Shaping a minibinder against a Blautia SprT-like protein

The surface covered by the binder was built mainly from helices, together with neighbouring loops and a little strand. It belonged to the SprT-like domain-containing protein from Blautia, and the sequence used may represent just one domain.

Target sequence: MQDCKVNILGTEWNIIFQTIEQDKAFADCDGYCDPTVKKIHVRLYTDEEVKEQKFGYESREEHRKRVIRHEILHAFMFESGLWQNSFCADVPWAMGEEMIDFYAIQSPKIFKVFQELDIL

Starting binder, an 80-residue helical minibinder: SDDAAFAKYLEALKIIIADNGLKAEFSEEEYRAMFDQAVAIVRRNYGLPPDKPVADFTKEQKMLAFMLYVMIYMMRARQQ

Every structure and outcome here was computed, with binding predicted from a model's assessment of the interface and never measured. Each design was made from the current lead, the best so far, and compared with it. Substitutions always refer to the binder.

Design 1. R44H, in the binder's second helix, ranked worse than the start. Histidine is shorter than arginine and usually uncharged, but neither version was placed reliably on the target, so no contact could account for the difference. R44 stayed.

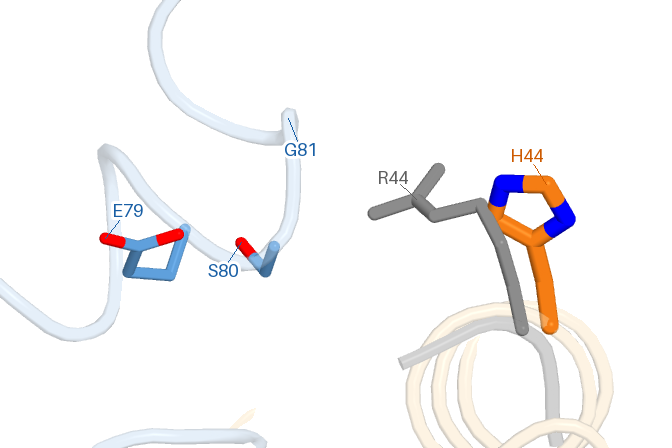
R44H near target E79, S80 and G81, with the old side chain gray, the new one orange and target residues blue, as in all close-ups. In every panel, a dashed line is a polar contact in that particular model; some don't hold up in repeat predictions, and the text doesn't count them.

Design 2. I41S, also in the second helix, was inferior by the score. A branched hydrophobic side chain gave way to a small polar one. With the binding position uncertain both before and after, the cause remained open, and I41 was retained.

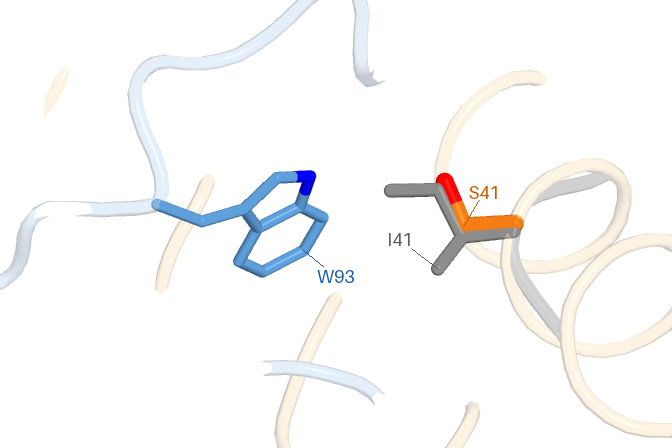
I41S near target W93, with the old binder superimposed on the new pose.

Design 3. With N45Q, the modelled interaction got weaker. Glutamine kept the amide at this second-helix position and extended it by one carbon. Again there was no trustworthy arrangement to interpret, and the starting sequence remained the current lead.

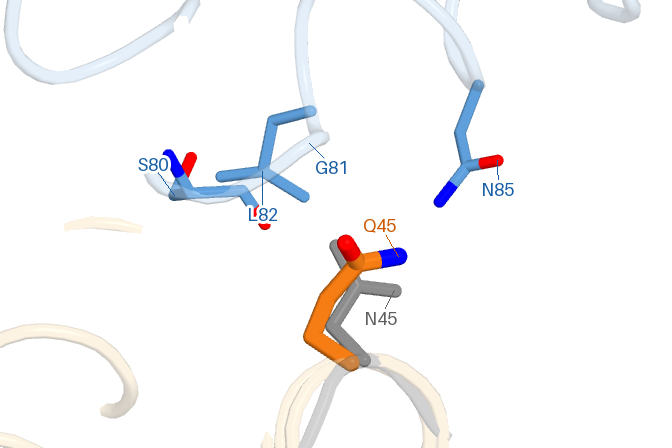
N45Q near target S80, G81, L82 and N85, with the old binder overlaid on the new pose.

Design 4. L64A, in the third helix, was predicted to stabilize the complex. The binder now adopted a well-defined position, with A64 against target F76. Leucine may have been too bulky to let the helix settle beside that aromatic ring, although there was no reliable earlier structure to confirm this. The design became the current lead.

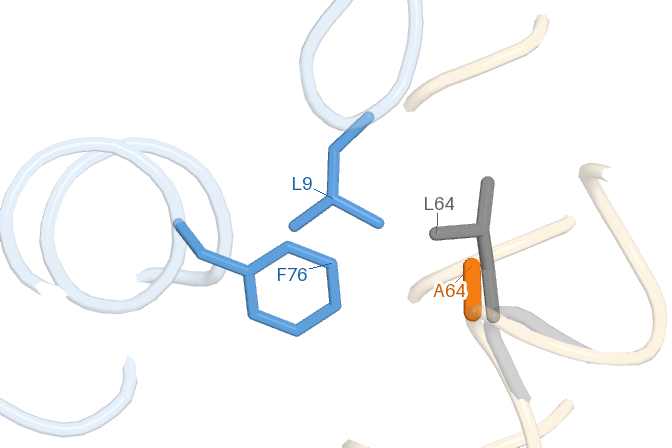
L64A beside target L9 and F76.

Design 5. E11R, in the first helix, left the ranking about the same. Glutamate had rested against target L117, whereas arginine only grazed it; elsewhere, binder M75 gained contact with target M99. Reversing the charge apparently mattered little beside an uncharged partner. E11 was kept.

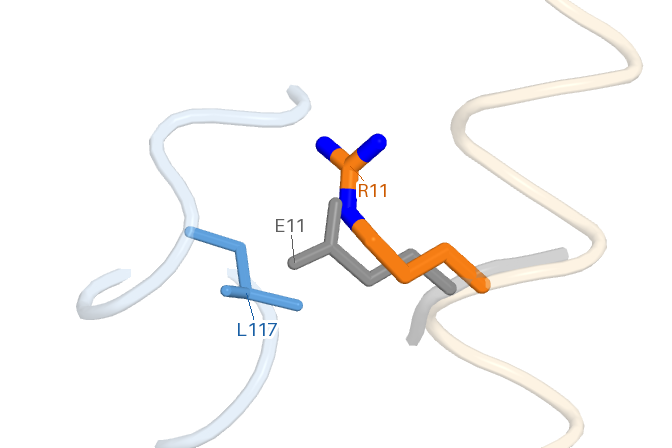
E11R beside target L117.

Design 6. I16V, in the first helix, ranked better. Valine, one carbon smaller, touched the same target residues, I110 and V113, but contacts shifted elsewhere. Binder L22 gained target F102, binder E60 gained target N7, and binder M67 traded target Y103 for F111. Binder N20 lost its hydrogen bond to target Q106, and binder F66 left target I110. The smaller side chain may have allowed the whole binder to seat more comfortably. V16 was carried forward.

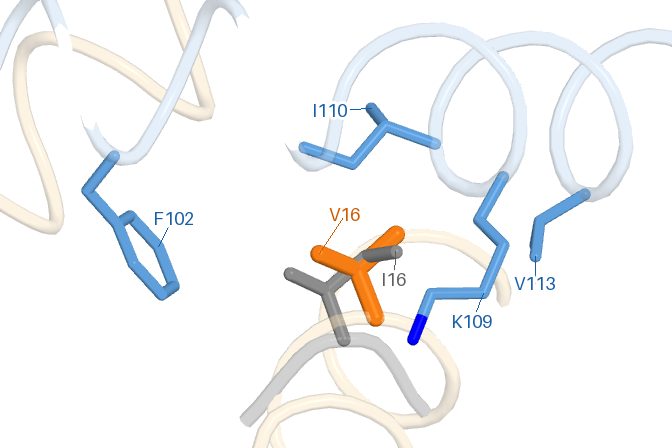
I16V among target F102, K109, I110 and V113.

Design 7. F66M, in the third helix, gave a stronger modelled interaction. Phenylalanine had lain against target F114; methionine held that contact and also reached I119. A flexible hydrophobic chain probably followed this surface better than a rigid ring did. Although binder Y9 lost target F114 and binder V70 lost target I110, this became the current lead.

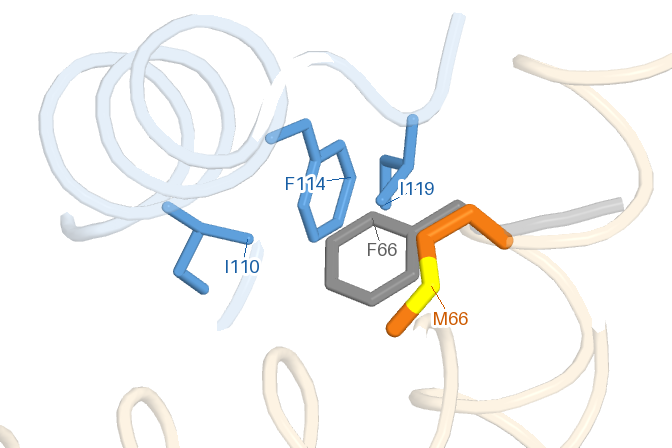
F66M near target I110, F114 and I119.

Design 8. K62F, in the third helix, was predicted to destabilize the complex severely. Lysine had lain along L120, the target's last residue. Phenylalanine met target I119 instead, while binder Y9 lost its own contact with I119. The ring may have displaced a useful neighbour, and lysine's charge may also have suited the nearby carboxylate at the end of the target chain. K62 stayed.

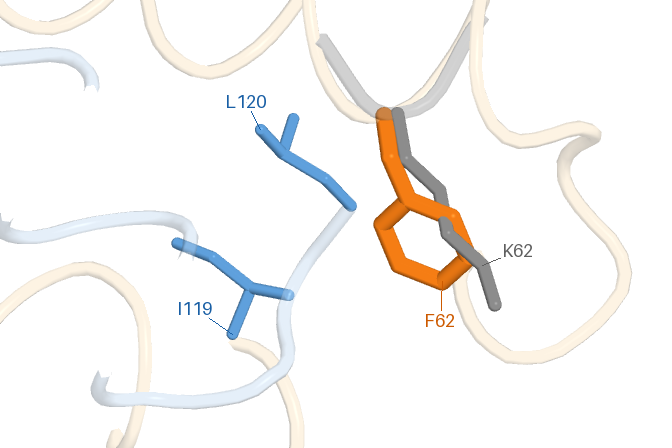
K62F beside target I119 and L120.

Design 9. V16L was expected to be a much weaker binder. Leucine still touched target I110 and V113, and the only contact lost was between binder M75 and target M77, which hardly explained so large a drop. Shape was a plausible cause: valine and isoleucine branch next to the backbone, while leucine carries its bulk farther out. The current lead kept V16.

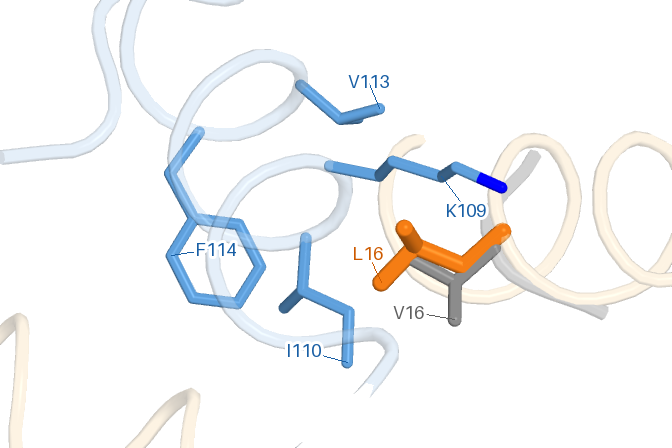
V16L among target K109, I110, V113 and F114.

Design 10. V16W ranked worse. Tryptophan kept target I110, left V113 and spread onto F102, Q106 and K109. Binder V70 regained target I110, but binder I15 lost target L117 and binder M66 lost target I119. The ring's wider reach thus seemed to come at its neighbours' expense. Since leucine had fared worse still, size alone did not order the variants, and valine was retained as the best of them.

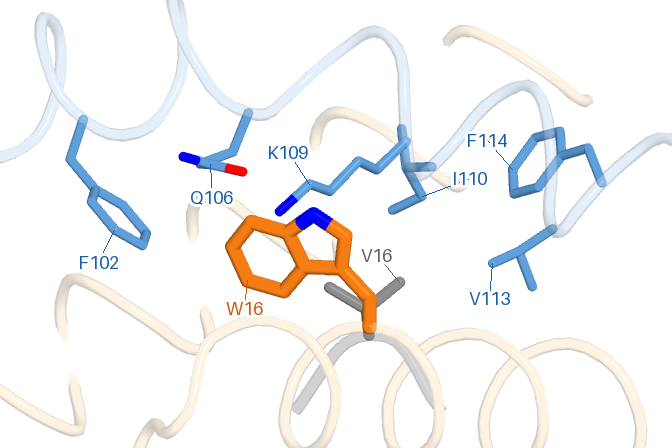
V16W among target F102, Q106, K109, I110, V113 and F114.

Design 11. L22Y, in the loop after the first helix, weakened the modelled interaction. Both side chains rested on target F102, so the aromatic ring brought no new partner, and binder M75 lost target M77. A larger residue may have nudged the binder out of position, though the local contacts offered little explanation. L22 remained.

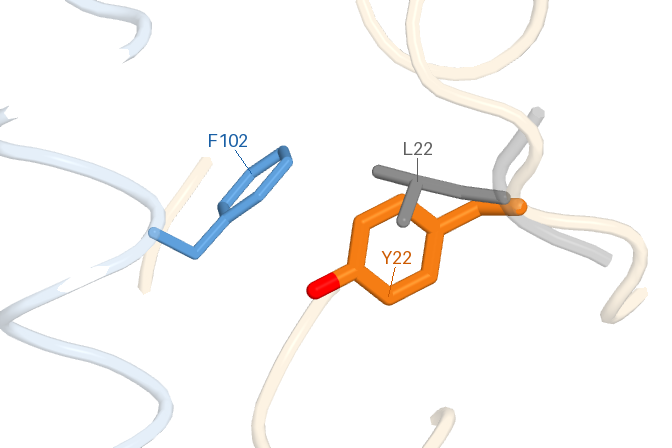
L22Y beside target F102.

Design 12. Y9W and A12I, made together in the first helix, were inferior by the score. Tyrosine had touched target I119, but tryptophan found no consistent partner. Alanine had sat just within reach of target V113, F114, L117 and I119, whereas isoleucine pressed on F114 alone. Binder E11 and I15 both lost target L117. The added bulk may have lifted this helix, but neither substitution could be blamed individually, and both were discarded.

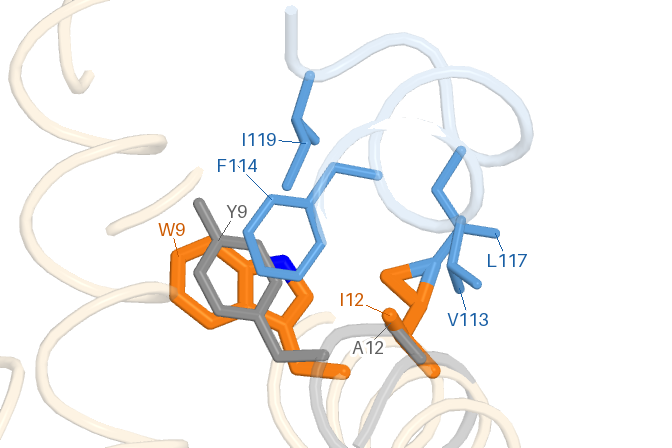
Y9W and A12I near target V113, F114, L117 and I119.

Design 13. M75L and R78I, together in the third helix, were predicted to stabilize the complex. Leucine kept methionine's contacts with target M77, L82 and M99 and added C88. Isoleucine gave up arginine's salt bridge to target E98, held M95 and M99, and added V91. Binder Q79 also came to lie against target F87 and hydrogen-bond to its backbone. Better hydrophobic packing and the new hydrogen bond plausibly outweighed the lost charge pair. The credit belonged to the two substitutions jointly, and both entered the current lead.

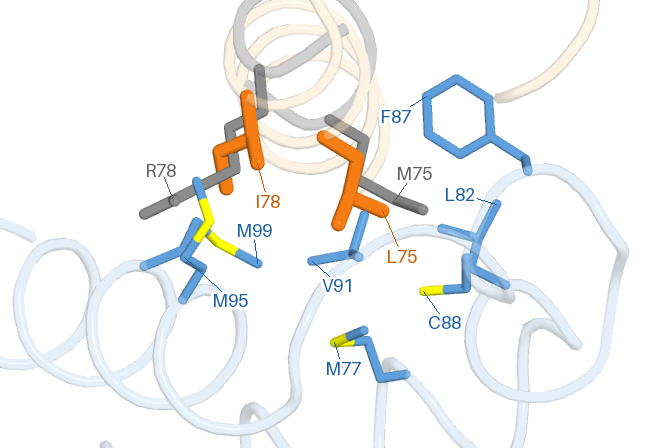
M75L and R78I among target M77, L82, F87, C88, V91, M95 and M99.

Design 14. A12F ranked far worse. In place of alanine's light touch on several residues, phenylalanine met only target V113. Along the same helix, binder Y9 lost target I119, binder E11 lost target L117 and binder I15 lost target V113. Consistent with design 12, this suggested that position 12 faced the target too closely for a large side chain, which acted as a wedge. A12 stayed.

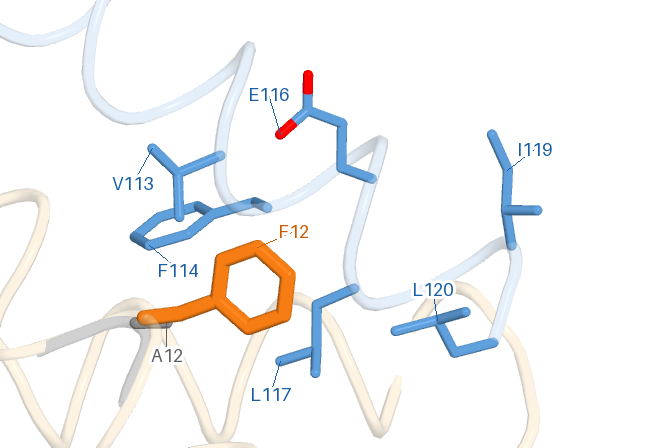
A12F near target V113, F114, E116, L117, I119 and L120.

Design 15. M71A, in the third helix, was expected to be a weaker binder. Methionine had reached target L73, M77, L82 and Y103, of which alanine kept only M77. Binder L68 lost target L9, binder L75 lost target M77, and binder Q79 lost its hydrogen bond to target F87. Binder N45 gained one to the backbone of target L9, but this apparently could not make up for an underfilled hydrophobic pocket. M71 was retained.

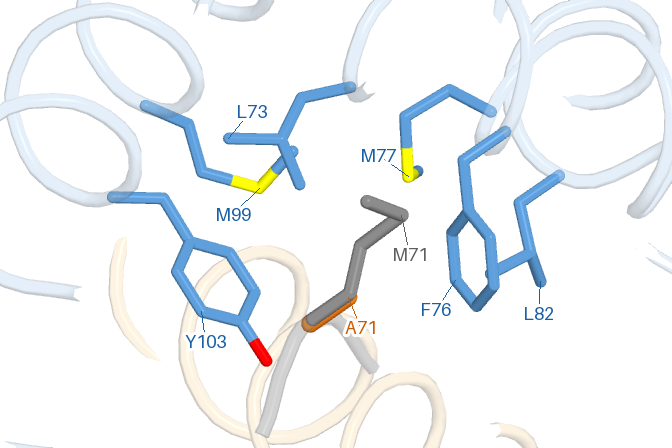
M71A among target L73, F76, M77, L82, M99 and Y103.

Design 16. K59V, early in the third helix, made no clear difference to the predicted stability of the complex. Valine touched target L120 just as lysine had, suggesting that a short stretch of hydrocarbon sufficed here and the charge contributed little. The current lead was unchanged.

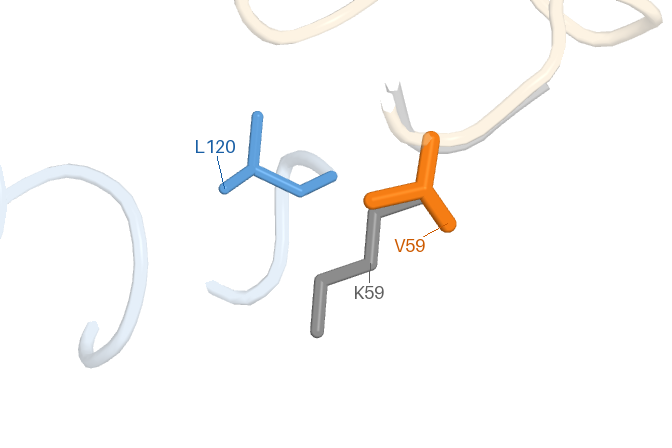
K59V beside target L120.

Design 17. With E11L, the modelled interaction was about as strong as before. Leucine, like glutamate, lay against target L117. Acidic, basic and hydrophobic residues had now performed alike, as might be expected of a partly exposed position at the rim. E11 stayed.

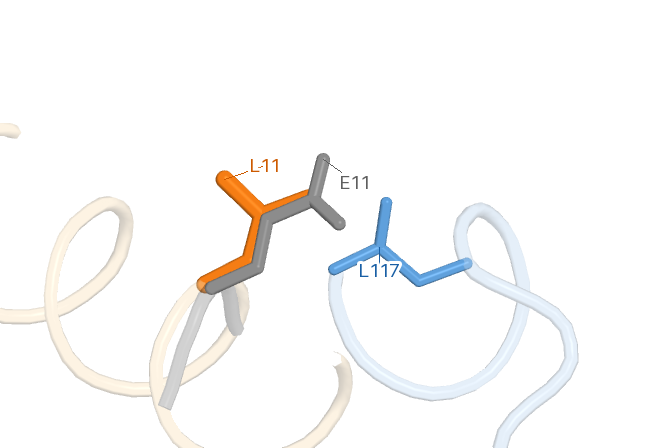
E11L beside target L117.

Design 18. D19Y, in the first helix, was inferior by the score. Aspartate had only brushed target V113, while tyrosine leaned on K109. Meanwhile binder Y9 lost target I119, binder E11 lost target L117 and binder V70 lost target F114. The ring probably shifted the binder, gaining a peripheral contact at the cost of more useful ones. D19 was kept.

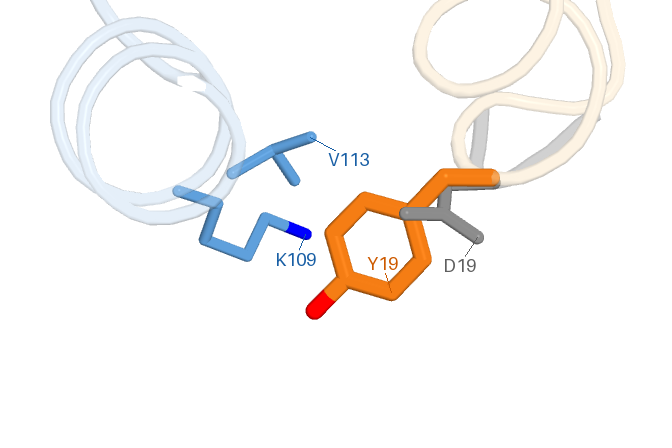
D19Y near target K109 and V113.

The best design overall was design 13, which carried I16V, L64A, F66M, M75L and R78I. It ranked far better than the start and had a confidently predicted interface.

Final binder: SDDAAFAKYLEALKIVIADNGLKAEFSEEEYRAMFDQAVAIVRRNYGLPPDKPVADFTKEQKMAAMMLYVMIYMLRAIQQ

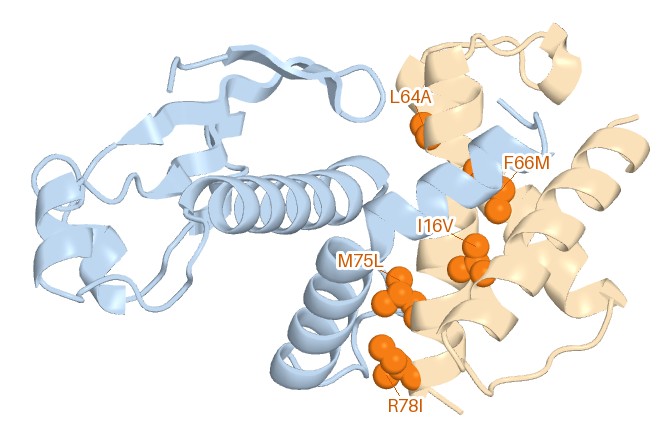
The whole final complex, with the target pale blue, the binder pale orange and side chains that differ from the start as orange spheres.

The predictions favored a largely hydrophobic interface carried by the binder's third helix. They preferred a long nonpolar side chain at 71, with methionine filling the space among target L73, M77, L82 and Y103. They also favored flexible methionine at 66 against target F114 and I119, and the pair L75 and I78 over the patch around target C88, V91, M95 and M99. Binder M63, M67, V70 and M74 extended the packing across the target's aromatic residues, although they were never varied. Binder R44, N45 and Q79 supplied hydrogen bonds to the target backbone at S80, E79 and F87, respectively.

Elsewhere the predictions favored restraint: alanine at binder positions 12 and 64, and valine at 16 against target I110 and V113. Positions 11 and 59 tolerated the alternatives tried. The changes to avoid were shrinking M71 to alanine, putting leucine at 16, and introducing the aromatic residues tested at 12, 16, 19, 22 and 62, each of which came with lost contacts elsewhere. In these models, the target rewarded side chains that filled the available space while leaving their neighbours seated.